Reshaping a nanobody against MutT4

The starting design was a 115-residue nanobody that sat against the mutator protein MutT4 from Atribacterota, using both its CDR loops and its framework. No binder described here was made or tested, so every structure and every effect on binding is a prediction.

The target sequence, which may be one domain of the protein: MNITNVQACGGIVRKFEGQNQYILLIRKKNSPLWTLPKGHQENHESDQETAIREVQEETGYQCNIEKTAGEIKFQYQKNGQSFFERVKYFVMIPENNINAFDTEEIEEVRWVEIKEAKNFLFYQNEKDLIQIIIEKKF

The starting nanobody: EVQLVESGGGLVQTGDSLRLSCAASGSSIRFSTMAWFRQAPGKQRELVARVDSDGIIIYADFAKVRFTISRDTAKQTVYLQMSSLRPEDTAVYYCAVGYGSSAYWGQGTQVTVSS

Folding the sequences together gives this model.
Amino acid sequence: MNITNVQACGGIVRKFEGQNQYILLIRKKNSPLWTLPKGHQENHESDQETAIREVQEETGYQCNIEKTAGEIKFQYQKNGQSFFERVKYFVMIPENNINAFDTEEIEEVRWVEIKEAKNFLFYQNEKDLIQIIIEKKF
Amino acid sequence: EVQLVESGGGLVQTGDSLRLSCAASGSSIRFSTMAWFRQAPGKQRELVARVDSDGIIIYADFAKVRFTISRDTAKQTVYLQMSSLRPEDTAVYYCAVGYGSSAYWGQGTQVTVSS
């Protein structure tokens, strides 16, 4: 049995309005599911470069990395092939919304108050990651 | 590694009730989000209800009063009790589970509500 390793990076893009903290979620075209922005690492990229590029592509925001948020690991199968994926997440601060997001892949991008994000996020491991940020007041 | 089989759909009359079941096999779903989605002809698949591993439940606005989601962890099964069915509830209903960053879907069960 062959297991293909996959490295991806993503971002928890946040802003504050007073004491309220908001994060950026995406929903891909033809999908009802809300997720954090992420994507696969390309050749010669650092993890940080991957996260910045994928966040810009999927959300339209150019961001600076504030700190490492955590890593999610999981296995899945696709077309009979097994994969092991690692997704490293960074807490990020948007500088400006420079471009529209990739409308071929992304249907909607939304700012959501962080305490409400778990009502949008479908995947338990992403909800768990966000809960850690809430509890430790990153 | 997770397989989902929906059952309980069918043809019913306006005002009827129907209980959908989704049985999961393979890996345990105990710590996963489980959800029901539906897709009417020509429309995008939309959330009906979901329950996370902590027991937090979210309903779509149209479902809040008329539908109840529940799960039986011992049977690895999630249910959708639908009451006061209307013609606009006609759709294929899909069970979904989130495992890692992957979603697994059943084949769907047709619900048709005639006037």

Residues are numbered sequentially along each chain, without an antibody numbering scheme. In CDR1, T33 lay against the target's loop residue F122 and hydrogen-bonded to its backbone and to K127. Framework residues F37 and W105 covered the target's P32 and L33, with F37 also reaching F122. In CDR2, R50 hydrogen-bonded to the target backbone at K118, N119 and L121, despite the like charge of K127 nearby, and I58 rested on N119. In CDR3, G100 and S101 made backbone hydrogen bonds to the target's N125 and Y123, respectively, and S101 touched its F74. Each trial mutated the best design so far, here called the template.

The first trial was T33->F + S102->K, and once these mutations were made, the predicted interaction was badly undermined. The variant had no reliable pose. Phenylalanine cannot make the hydrogen bonds of threonine's hydroxyl, which may have mattered beside the target's F122 and K127. However, the long lysine also replaced a CDR3 serine that only grazed the target's F74, Y76 and Y123, so either mutation could have been responsible.

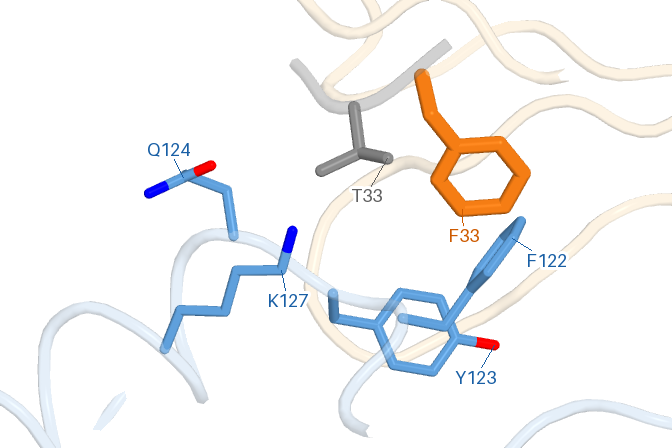
T33->F beside the target's F122, Y123, Q124 and K127, with the old side chain in gray, the new one in orange and target residues in blue. Only one of the repeated predictions is pictured each time, with dashes for its possible hydrogen bonds; the description keeps to bonds found in a majority of the models.

The G100->I variant's predicted binding fell far short of the template's. Glycine had hydrogen-bonded through its backbone to the target's helix residue N125, whereas the variant could not be placed with confidence. A bulky, beta-branched side chain may have crowded this spot or restricted the shape of CDR3.

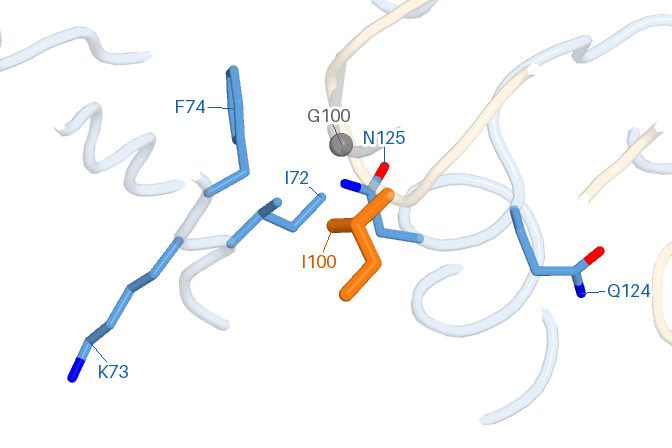
G100->I laid onto the earlier design's pose, near the target's F74, Q124 and N125.

D52->S in CDR2 produced looser predicted binding than the template, again without a dependable pose. The aspartate had only brushed the target's Q124 and K127, so direct contacts explained little. Its negative charge may have eased the repulsion between the binder's R50 and the target's K127.

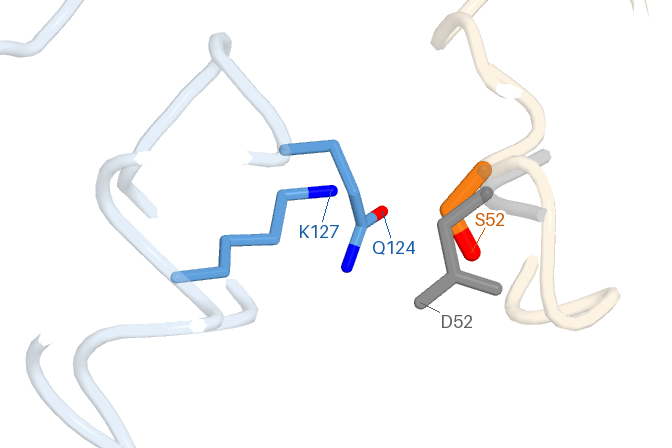
D52->S with the target's Q124 and K127.

Judged against the template, Y99->R + G100->S conferred improved predicted binding, and this variant became the new template. The tyrosine had scarcely reached the target's Q75, but R99 formed a backbone-to-backbone hydrogen bond with its Q124, and S100 formed one with N125. The binder's A35, A96 and A103 settled against the target's F122, although T33 lost its bond to the F122 backbone and S101 its bond to Y123. A better-seated CDR3 could explain the gain, which cannot be assigned to either mutation alone.

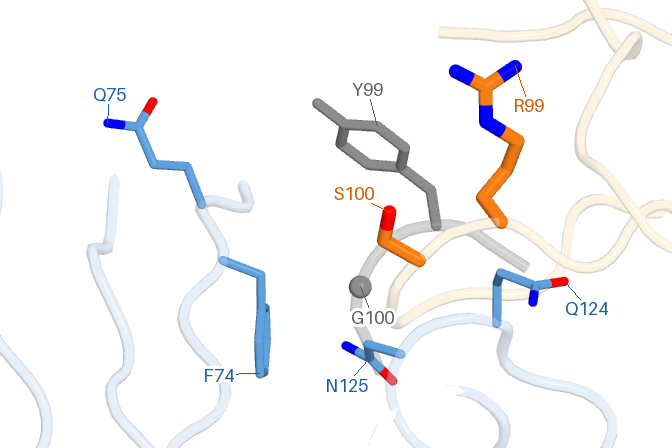
Y99->R + G100->S with the target's F74, Q75, Q124 and N125.

With T33->H + S100->E in place, the modelled interaction was severely weakened, and no trustworthy pose emerged. The mutations replaced a threonine in contact with the target's F122 and K127 and a serine bonded to its N125. Both new side chains were polar but larger, so crowding at either site was a plausible cause.

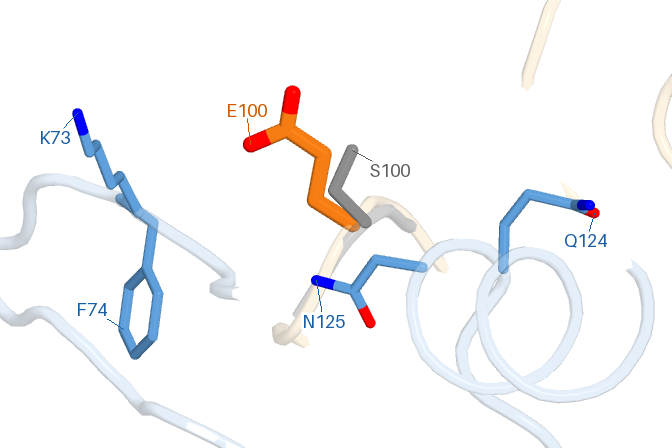
S100->E with the target's K73, F74, Q124 and N125.

The S100->T + A103->S variant was predicted to underperform the template by a wide margin. T100 pressed against the target's F74 and N125 but lacked serine's backbone hydrogen bonds to N125. Binder residue 103 shifted from the target's F122 to Y123, and A96 also left F122, while T33 regained its bond to that residue's backbone. Branching at position 100 may have displaced the loop, or a polar serine at 103 may have suited the aromatic surface poorly.

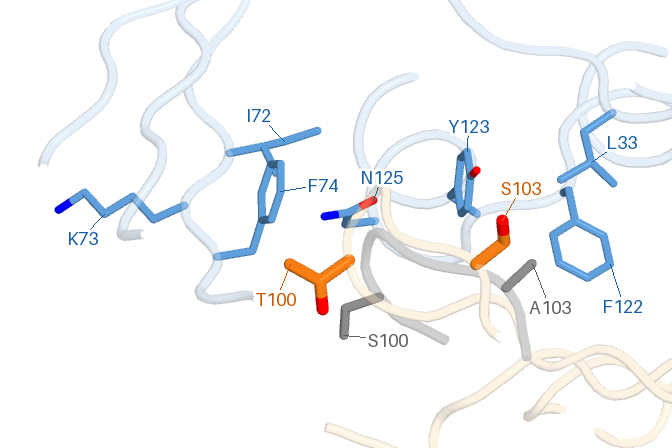
S100->T + A103->S with target residues including F74, F122, Y123 and N125.

D52->G + S102->A, compared with the template, produced much looser computed binding and left the pose uncertain. In this template, the binder's D52 formed a salt bridge with the target's K127, while S102 merely skimmed Y123. Losing the charge pair was the likelier explanation, in line with the earlier serine at 52, though the alanine was not tested separately.

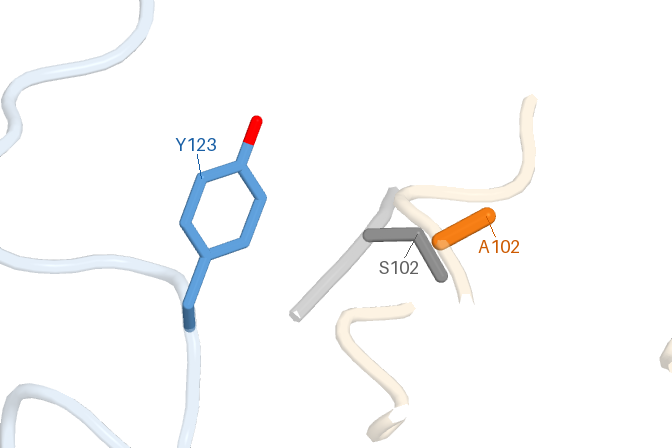
S102->A laid onto the earlier design's pose, beside the target's Y123.

Against the template, S100->L + S102->K conferred greatly diminished predicted binding. L100 met the target's F74, and K102 lay along F74 and Y76. The binder also gained hydrogen bonds from T33 to the target's F122, S53 to Q124 and S101 to N125. Yet the backbone-to-backbone bonds of binder residues 99 and 100 disappeared, although L100 kept a hydrogen bond to N125. The added contacts may not have made up for a less favorable CDR3 position.

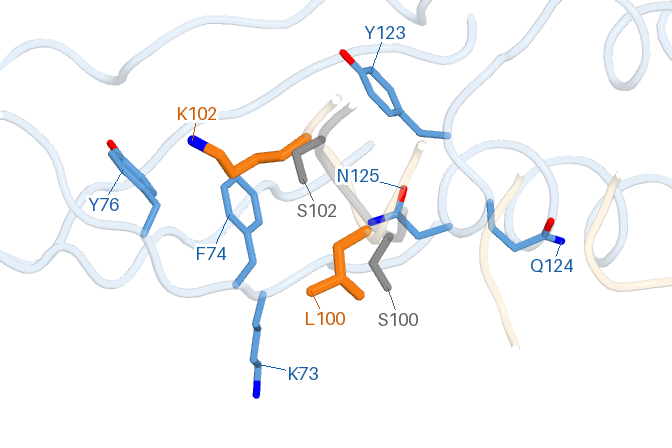
S100->L + S102->K with target residues including F74, Y76, Y123 and N125.

Once F31->N + S101->V were introduced, the predicted interaction was about as strong as before, and the template was kept. CDR1 residue 31 stayed at the fringe of the target's Q124. Where serine had touched F74, V101 reached the target's K38, I72, F74, Y123 and E126. Among other shifts, the binder's A96 left the target's F122, and R99 and S100 lost their backbone-to-backbone bonds, so gains and losses may have cancelled.

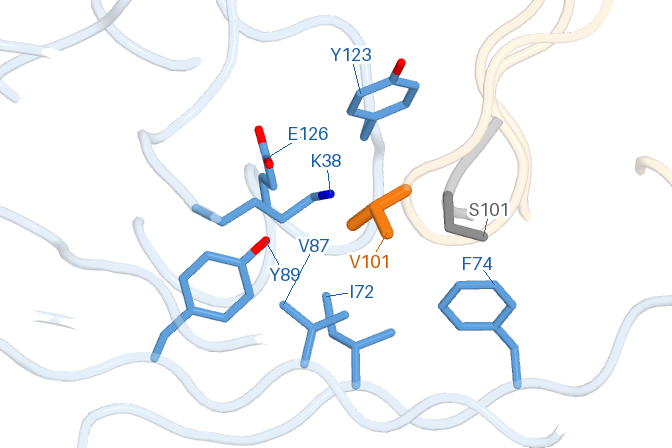
S101->V with target residues including K38, I72, F74, Y123 and E126.

The T33->E + S100->I variant's computed binding trailed the template's by a long way, with no convincing pose. Glutamate might in principle have paired with the target's K127, but it also put a charge where threonine had lain against F122. Isoleucine at 100 had already been damaging alone, so the glutamate's own effect remained unclear.

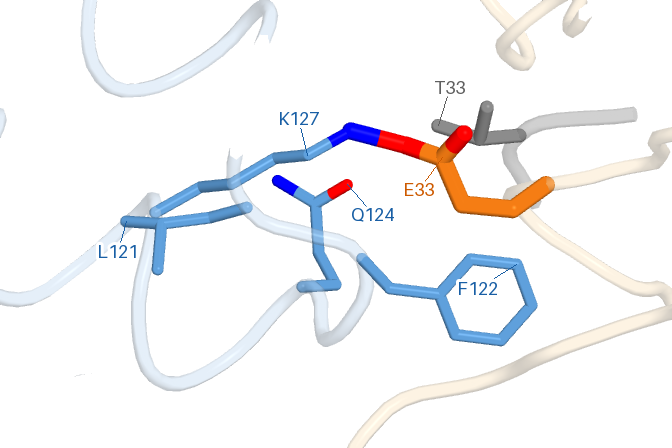
T33->E with the target's L121, F122, Q124 and K127.

A35->Q + S102->T in the binder produced far looser predicted binding than the template, and the pose was unresolved. A35, in CDR1, had sat against the target's F122, where a long polar glutamine may not have fitted. S102 had made only glancing contact with the target's Y123, but an effect of threonine on the loop could not be excluded.

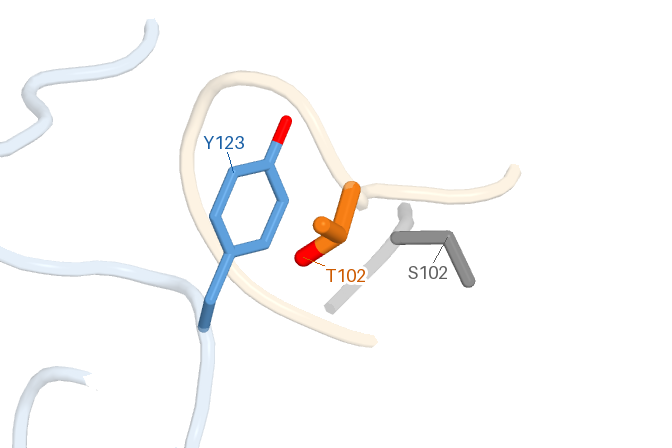
S102->T laid onto the earlier design's pose, beside the target's Y123.

Judged against the template, R99->S + S101->I conferred diminished predicted binding. S99 lost arginine's backbone bond to the target's Q124, while I101 simply touched F74 as serine had. The binder's S32 gained contact with the target's Q124, but R50 lost its bond to the N119 backbone and A96 slipped off F122. Arginine may have helped position the main chain, although the isoleucine could also have moved it.

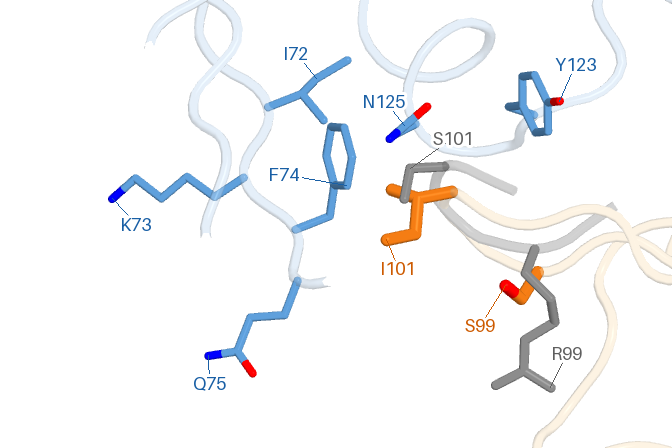
R99->S + S101->I with target residues including F74, Q75, Y123 and N125.

Once S102->P was made, the modelled interaction was strengthened, and proline was carried into the template. Like serine, it hardly touched the target's Y123. Elsewhere, the binder's T33 gained hydrogen bonds to the target's F122 backbone and Q124, and S53 bonded to Q124 through its backbone. Meanwhile, A35 and A96 lost contact with F122, and S100 lost its backbone-to-backbone bond with N125. Proline restricts the main chain, so it may have helped by holding CDR3 in a favorable shape.

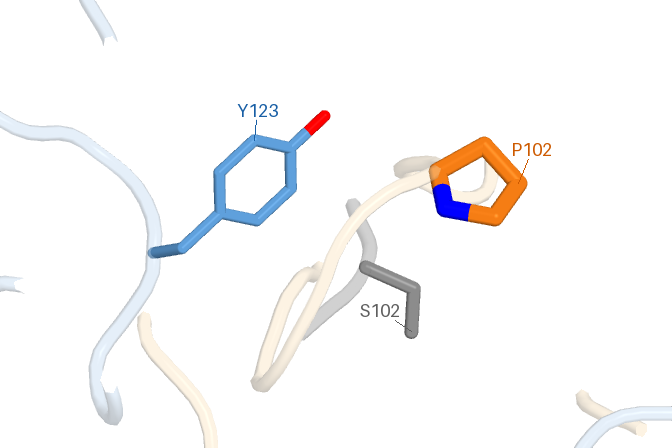
S102->P with the target's Y123.

The G98->A variant was predicted to underperform the template. The added methyl group in CDR3 touched the target's F122 and Y123, which glycine had only skirted, and the binder's A35 returned to F122. However, R99 and S100 lost hydrogen bonds to the target's N125, and A103 lost its backbone bond to Y123. Even this small addition appeared to push the loop out of place.

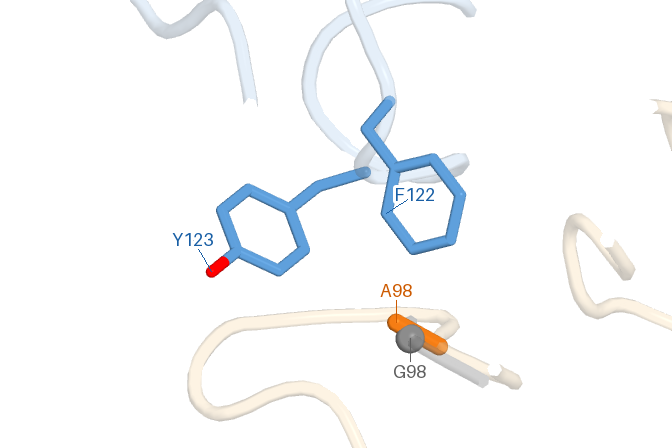
G98->A with the target's F122 and Y123.

I58->L + S101->E, compared with the template, produced tighter predicted binding, and both mutations were kept. L58 rested on the target's N119 just as isoleucine had. E101 retained serine's contact with Y123 and added salt bridges to the target's strand residues K28 and K38, while the binder's A96 returned to F122. An acid facing these lysines was the most plausible source of the gain, though the leucine's share was not isolated.

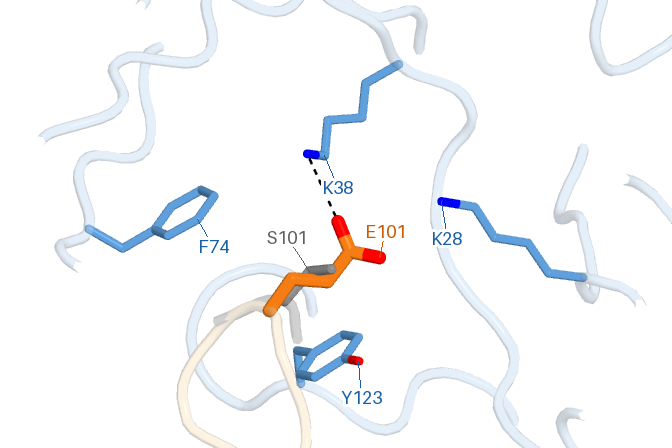
S101->E with the target's K28, K38, F74 and Y123.

That variant was the best overall. It carried I58->L + Y99->R + G100->S + S101->E + S102->P, had a confidently modelled interface, and was predicted to bind far better than the starting design.

The final nanobody: EVQLVESGGGLVQTGDSLRLSCAASGSSIRFSTMAWFRQAPGKQRELVARVDSDGIILYADFAKVRFTISRDTAKQTVYLQMSSLRPEDTAVYYCAVGRSEPAYWGQGTQVTVSS

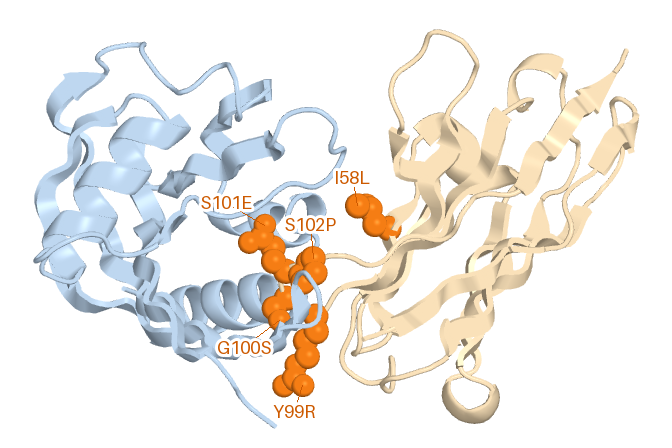
The final complex, with the target in pale blue, the binder in pale orange and side chains that differ from the start as orange spheres.

The predictions favored a binder that surrounded the target's F122 and Y123 with small residues (T33, A96 and A103) and covered its P32 and L33 with aromatic ones (F37 and W105). In CDR2, they favored R50 bonding to the target backbone, an aliphatic residue at 58 against N119, and aspartate at 52 near K127, although its salt bridge did not appear in every model. In CDR3, the preferred combination was glycine at 98, arginine at 99 with its backbone bonded to the target's Q124 and N125, a small serine at 100, an acid at 101 facing K28 and K38, and proline at 102.

The predictions argued against adding a side chain at binder position 98, putting a bulky or branched one at 100, or removing the acid at 52. Larger residues at 33 and 35 also fared poorly, though only in combination with other mutations. Extra packing alone was not enough, and variants that bought it at the expense of CDR3's hydrogen bonds often lost predicted binding.